The target was a bacterial SHSP domain-containing protein.

Target sequence: MNELSIEKRKLAAELCSCVDDEKSSIHLEFTIPGVKKEDIDLKLNNDGFSLKAEKNDAEYVSTGTFCCPVEIEKTEANYENGLLLINIPLKDPWENAYNVTIH

Starting minibinder sequence: NELEKEDENIIKVREPEFLKKTKKGKKLYVNYEVEVKNDVSEEDMFKIAKKLKKKLEKKYKGKVFLLGVYPGPDYLN

The two are predicted to dock like this:
Amino acid sequence: MNELSIEKRKLAAELCSCVDDEKSSIHLEFTIPGVKKEDIDLKLNNDGFSLKAEKNDAEYVSTGTFCCPVEIEKTEANYENGLLLINIPLKDPWENAYNVTIH
Amino acid sequence: NELEKEDENIIKVREPEFLKKTKKGKKLYVNYEVEVKNDVSEEDMFKIAKKLKKKLEKKYKGKVFLLGVYPGPDYLN
């Protein structure tokens, strides 16, 4: 903010979410009309997500947290016609579990 | 709403929607939506989300929930 940048208007990225317990995943749906796919910045970590999506004189922003451990590397995101659909698999706590030797 | 008192930048906390799947059993899903002042940074939005999550984890132990934070209207810019 220390140069000639123009401050962009921040818009709420409208979110619809659900958990699919048959697939053990979180489904996020963001409605961000007028955003080009290449202008979407979606970040995930083990704690949550951050969405920034710029268009013209505005940017959509949303941030949130997950209840449960997620498989961030298996996350899939698809964007079409202003609708960003994200599927975030939940982590299986027993995947790669270590078998302890009892003496 | 008591959650609205947790941070001065919180404008409104919308009451959660209970989502549950009944085909194979019950699973409580809680979705909180939090509106903050428009000038709050992404980093601070995430900090607010984490603070509220800690408070909600005791209330909803063992249940799945999602907490989202978004900027409110920009009336002054």
């Amino acid at each position: 903010m220390n140069e000639l940048s123009i401050e962009k208007r921040k818009l709420a990225a409208e979110l619809c979410s659900c958990v699919d317990d048959e697939k053990s995943s979180i489904h996020l749906e963001f409605t961000i009309p007028g955003v080009k796919k290449e202008d979407i910045d979606l970040k995930l970590n083990n704690d949550g997500f951050s969405l920034k999506a710029e268009k013209n004189d505005a940017e959509y922003v949303s941030t949130g947290t997950f209840c449960c451990p997620v498989e961030i590397e298996k996350t899939e995101a698809n964007y079409e016609n202003g609708l960003l659909l994200i599927n975030i698999p939940l982590k299986d706590p027993w995947e790669n579990a270590y078998n302890v030797t009892i003496h | 709403n008591e959650l609205e008192k947790e941070d001065e930048n919180i404008i409104k906390v919308r009451e959660p929607e209970f989502l549950k799947k009944t085909k194979k059993g019950k699973k409580l899903y809680v979705n909180y939506e939090v509106e903050v002042k428009n000038d709050v940074s992404e980093e601070d939005m995430f900090k607010i989300a984490k603070k509220l999550k800690k408070k909600l984890e005791k209330k909803y132990k063992g249940k799945v929930f999602l907490l989202g934070v978004y900027p409110g209207p920009d009336y002054l810019n």

All structures and binding outcomes described here came from computational prediction, and none was measured.

## Step 1

Phe46→Tyr, in the binder's second helix, scored level with the starting design, which remained the running best. Phenylalanine had rested against target Asp47 and Gly48, whereas tyrosine hydrogen-bonded to target Asn45. The new polar contact may simply have offset the lost packing.

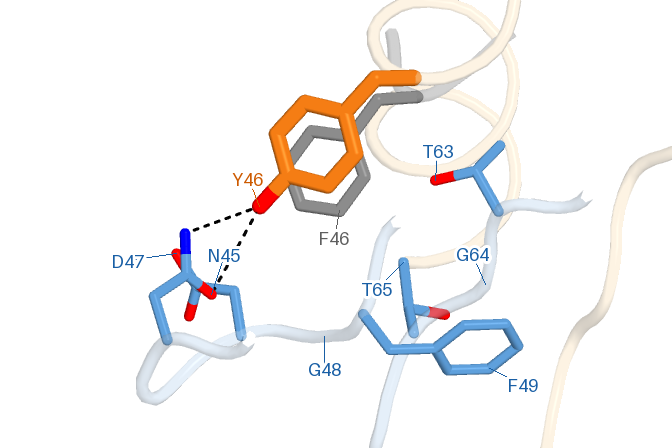
Phe46→Tyr near target Asn45, Asp47 and Gly48, with the old side chain gray, the new one orange and target residues blue. Only one of the repeated predictions is pictured each time, with dashes for its possible hydrogen bonds; the discussion ignores those that don't recur across predictions.

## Step 2

Leu19→Arg, in the binder's second strand, left predicted binding essentially unchanged and was not kept. Both side chains only grazed target Ser17 and Cys18, which probably explains why a charge was tolerated.

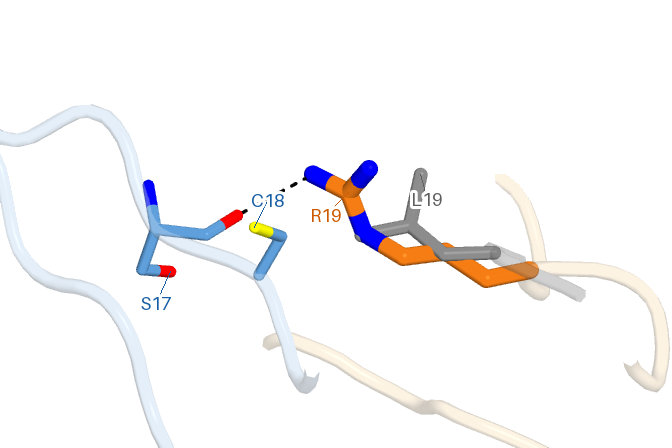
Leu19→Arg beside target Ser17 and Cys18.

## Step 3

With Leu66→Ser in its fourth strand, the design was expected to be a stronger binder and became the running best. Leucine had brushed several target residues, including Leu15, Phe49 and Phe66, without packing firmly, whereas serine settled against target Cys67. Binder Tyr29 and Lys53 also gained contact with Cys67, and binder Phe46 with target Gly64, while Lys53 lost its hydrogen bond to the backbone of target Phe66. The smaller side chain plausibly let the surfaces fit more closely.

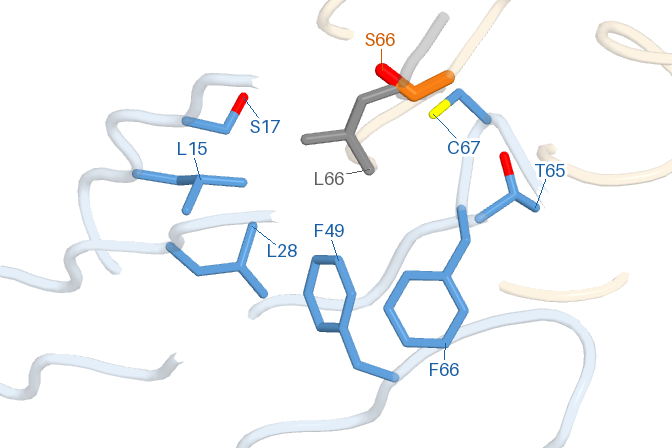
Leu66→Ser among target Leu15, Phe49, Phe66 and Cys67.

## Step 4

Phe65→Ser, on the same strand, scored far below the running best. Phenylalanine had made only glancing contact with target Phe66 and Cys67, while serine met target Val19 and formed a backbone hydrogen bond with Cys67. However, binder Tyr29 lost target Cys67, and binder Phe46 lost target Gly48 and Thr63. The ring may have supported the binder's shape more than it gripped the target.

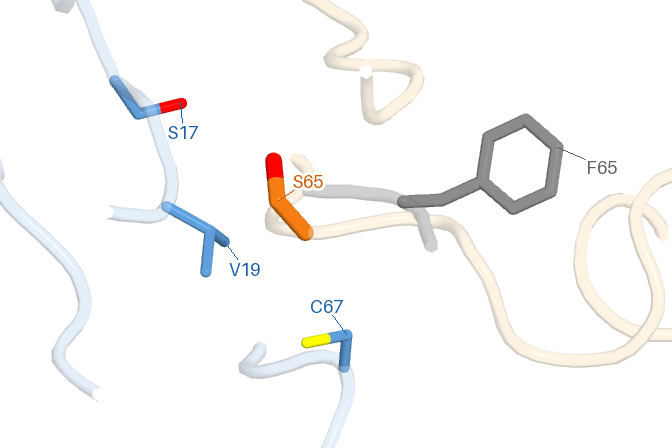
Phe65→Ser near target Ser17, Val19 and Cys67, with the old binder laid onto the new pose.

## Step 5

Lys20→Met, in the second strand, was expected to give a much weaker binder and was discarded. Lysine had lightly touched target Val19, and methionine made no stable contact. The packing that binder Tyr29, Phe46 and Lys53 had gained in step 3 disappeared, although the contacts did not reveal why.

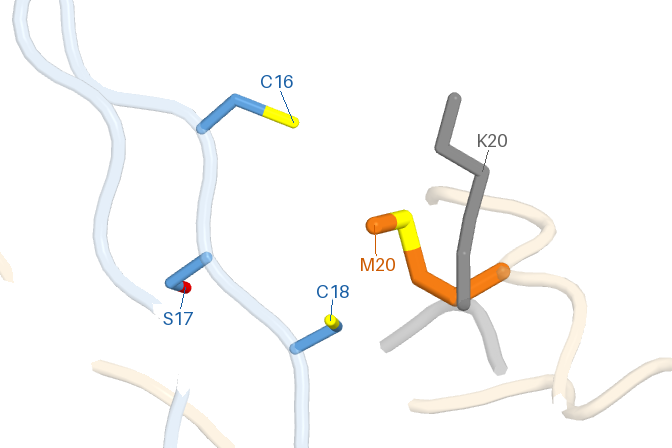
Lys20→Met near target Cys16, Ser17 and Cys18.

## Step 6

Ser66→Asp scored well below the running best. Aspartate hydrogen-bonded to the backbone of target Cys67 instead of packing against that residue, and neighbouring binder Leu67 lost a hydrogen bond to target Thr65. A carboxylate is costly to strip of water, and it probably suited this largely nonpolar site poorly.

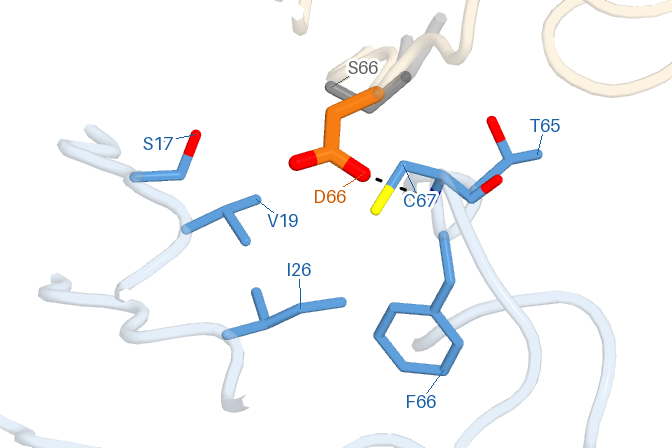
Ser66→Asp among target Val19, Ile26, Phe66 and Cys67.

## Step 7

Lys50→Phe + Tyr70→Asn, in the second helix and fourth strand respectively, produced a design expected to be a far weaker binder. Phenylalanine gave up the salt bridge to target Asp47 and scarcely engaged the surface. Asparagine kept the contact with target Ala12 and added a hydrogen bond to target Ser62. Losing the charge pair was a plausible cause, but the two mutations could not be separated.

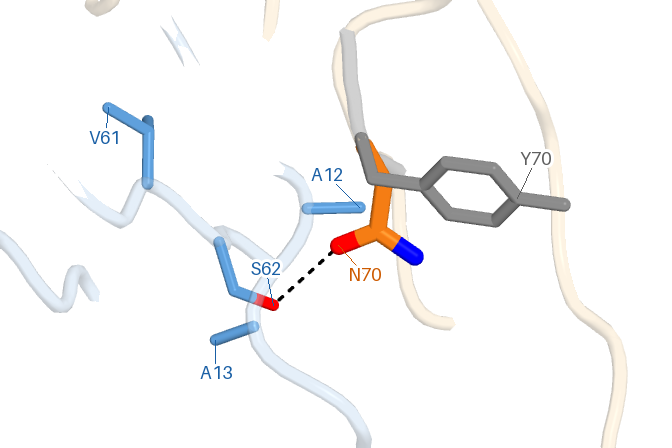
Tyr70→Asn near target Ala12, Val61 and Ser62.

## Step 8

Leu67→Gly, in the fourth strand, scored below the running best. Glycine preserved the backbone pairing with target Thr65 but lost a second hydrogen bond to it, and a new bond from binder Tyr32 to Thr65 did not compensate. Glycine's flexibility may have loosened a strand that needed to stay extended.

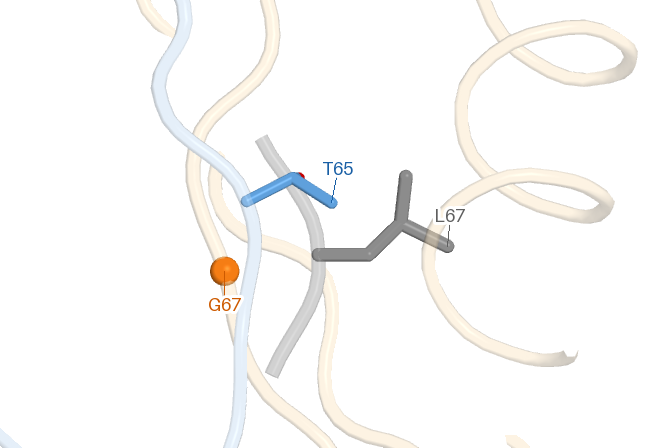
Leu67→Gly opposite target Thr65.

## Step 9

The pair Lys50→Leu + Ser66→Leu was expected to yield a weaker binder and was set aside. Binder Leu50 lay against target Asp47 and Thr65 but could not form the salt bridge. Leu66 returned to loose contacts, and the packing gained in step 3 was lost again. This was consistent with a preference for serine, though either mutation could have contributed.

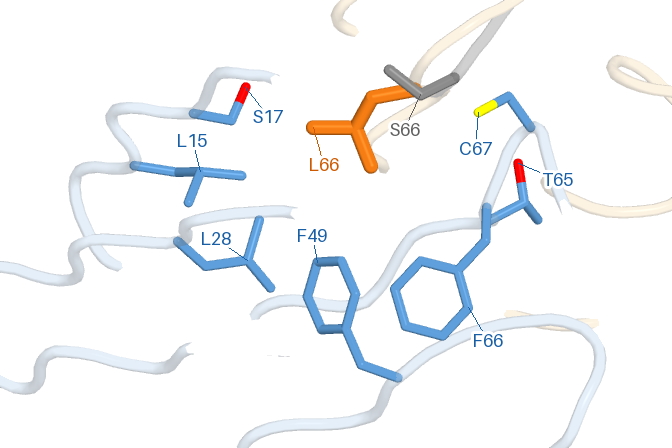
Ser66→Leu among target Ser17, Leu28, Thr65 and Cys67.

## Step 10

Phe65→Tyr + Val69→Phe, both in the fourth strand, scored far below the running best. Previously, binder Phe65 had skimmed target Phe66 and Cys67, and Val69 had paired with the backbone of target Thr63. The mutant could not be placed reliably on the target, so neither its contacts nor the responsible mutation could be identified.

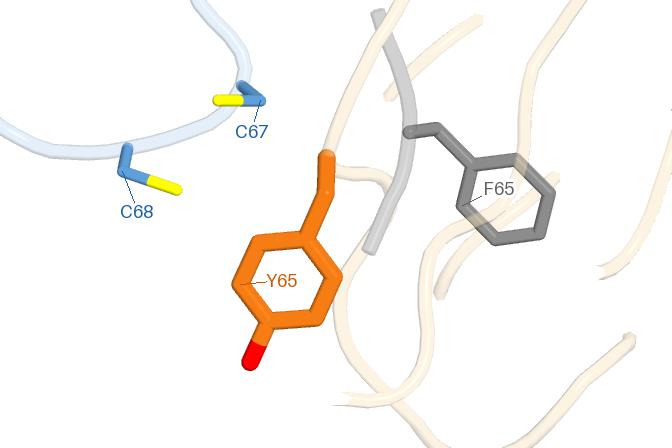
Phe65→Tyr near target Cys67 and Cys68.

## Step 11

Lys21→Arg + Leu67→Val, in a binder loop and the fourth strand, scored above the running best, and both were carried forward. Arginine just reached target Asp21, where lysine had no steady contact in the preceding design. Valine retained both hydrogen bonds to target Thr65. Its branched side chain favors strands and may have steadied the pairing, but the gain could not be assigned to either mutation alone.

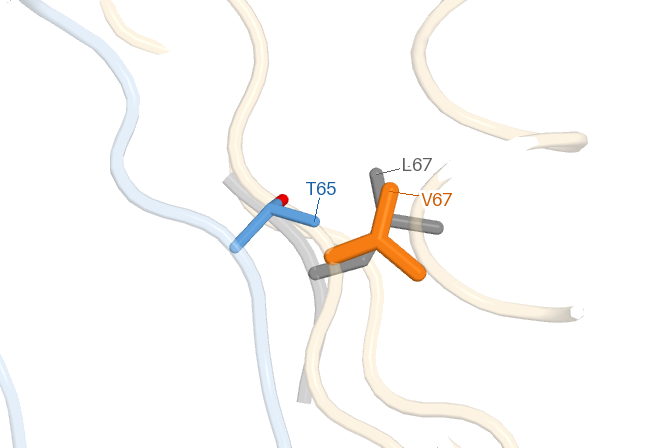
Leu67→Val opposite target Thr65.

## Step 12

After Val67→Leu + Gly68→Ala, the design was expected to be a much weaker binder than the new running best. Leucine kept the backbone pairing with target Thr65 but lost the additional hydrogen bond. Glycine had lain lightly against target Thr63 and Gly64, and alanine also brushed target Leu15 and Ser62. Binder Tyr29 lost its packing on target Cys67 and Cys68. The added methyl group may have crowded the strand, although the reversion confounded that reading.

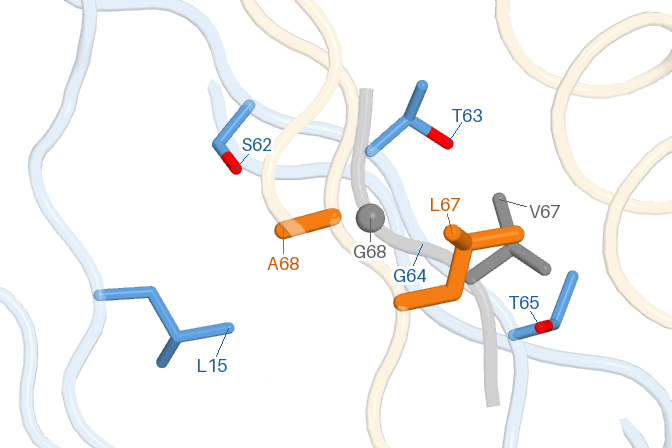
Val67→Leu + Gly68→Ala beside target Leu15 and Ser62 through Thr65.

## Step 13

Glu42→Leu, in the second helix, gave an expected stronger binder, which became the running best. Glutamate had packed against target Lys52 and Val61 but lay near the like-charged target Glu59. Leucine contacted target Lys52 and Thr63, and binder Phe46 gained target Thr65. The change probably relieved repulsion while supplying a nonpolar surface for the hydrocarbon portion of Lys52.

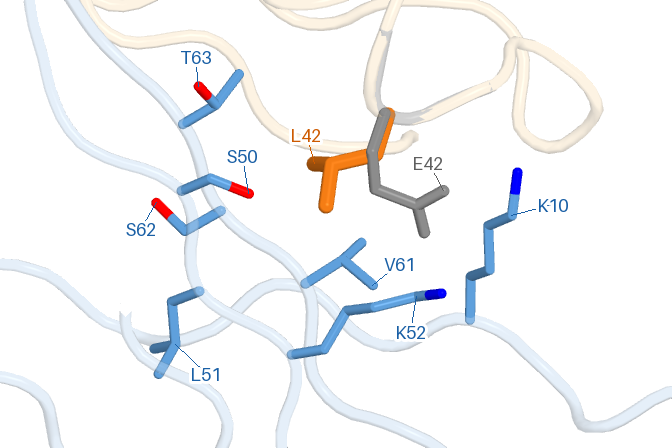
Glu42→Leu near target Lys52, Val61 and Thr63.

## Step 14

Thr22→Ser, in a binder loop, scored about the same as the running best, so threonine stayed. Removing the methyl group reduced the packing on target Asp21 to a light touch, suggesting that this contact contributed little.

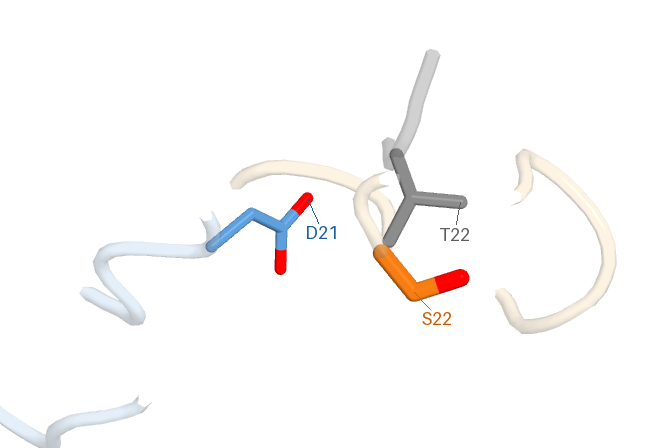
Thr22→Ser beside target Asp21.

## Step 15

Phe65→Ser, now in the updated background, scored below the running best. Both residues only skirted target Phe66 and Cys67, yet binder Phe46 lost target Thr65 and binder Lys53 lost target Cys67. As in step 4, the ring seemed to support contacts made elsewhere.

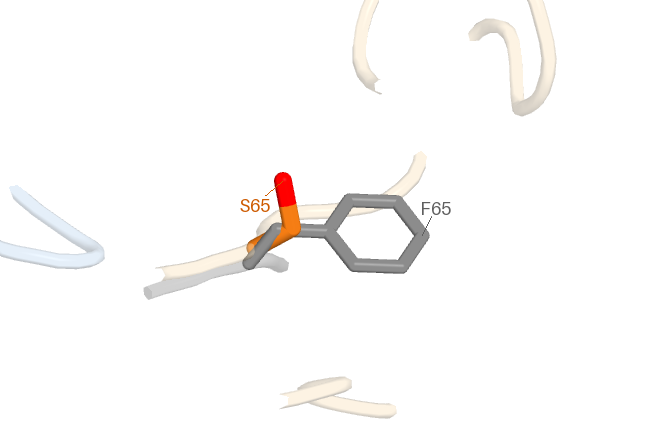
Phe65→Ser, with no target residue close enough to be drawn.

## Step 16

Asn38→Tyr + Tyr70→Trp, in a loop and the fourth strand, was expected to make a weaker binder. Tyr38 kept both backbone-mediated hydrogen bonds to target Lys10 and added packing against it, while Trp70 still rested on target Ala12. These contacts did not account for the decline.

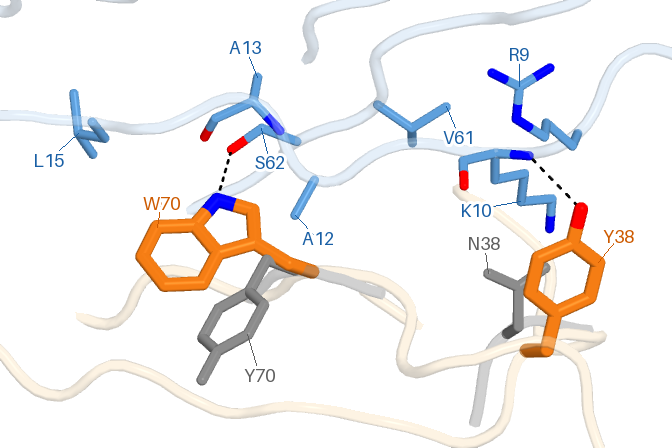
Asn38→Tyr + Tyr70→Trp near target Lys10, Ala12 and Leu15.

## Step 17

Tyr70→Trp alone also scored below the running best. The larger ring reached target Leu15 as well as Ala12, but binder Met45 and Phe46 both lost target Thr63. Its bulk may have shifted the helix, and this mutation could have accounted for the decline in step 16.

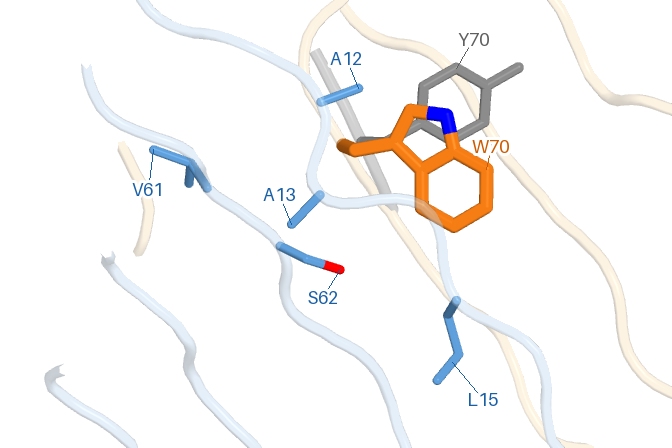
Tyr70→Trp near target Ala12, Leu15 and Val61.

## What the predictions favored

The overall best design emerged at step 13 and carried Lys21→Arg + Glu42→Leu + Leu66→Ser + Leu67→Val. It scored far above the starting design, with a confidently predicted interface.

Final sequence: NELEKEDENIIKVREPEFLKRTKKGKKLYVNYEVEVKNDVSLEDMFKIAKKLKKKLEKKYKGKVFSVGVYPGPDYLN

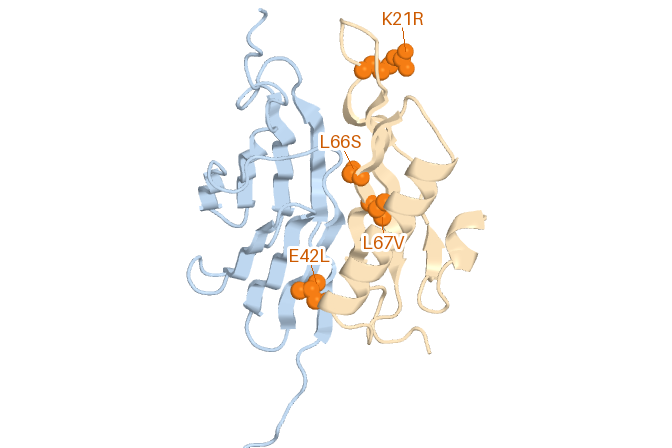
The whole final complex, with the target pale blue, the binder pale orange and side chains that differ from the start as orange spheres.

The predictions favored a binder strand whose positions 67 and 69 paired with the backbone of target Thr65 and Thr63. Along it, they preferred phenylalanine at 65, small neutral serine at 66 and tyrosine at 70, against target Ala12. Valine at 67 and glycine at 68 belonged to the best design, though neither was tested against its closest alternative in isolation.

On the binder's helix, the predictions favored nonpolar leucine at 42 against target Lys52, an aromatic ring at 46 and, more tentatively, lysine at 50 to pair with target Asp47. Binder Tyr29 and Lys53 packed around target Cys67, while binder Asn38 and Val40 held target Lys10.

Choices to avoid, according to the predictions, were an acid near target Glu59, leucine or aspartate at binder position 66, serine at 65, glycine at 67, tryptophan at 70 and methionine in place of Lys20. A new local contact often failed to help when packing was lost elsewhere along the target's Thr63–Cys67 stretch.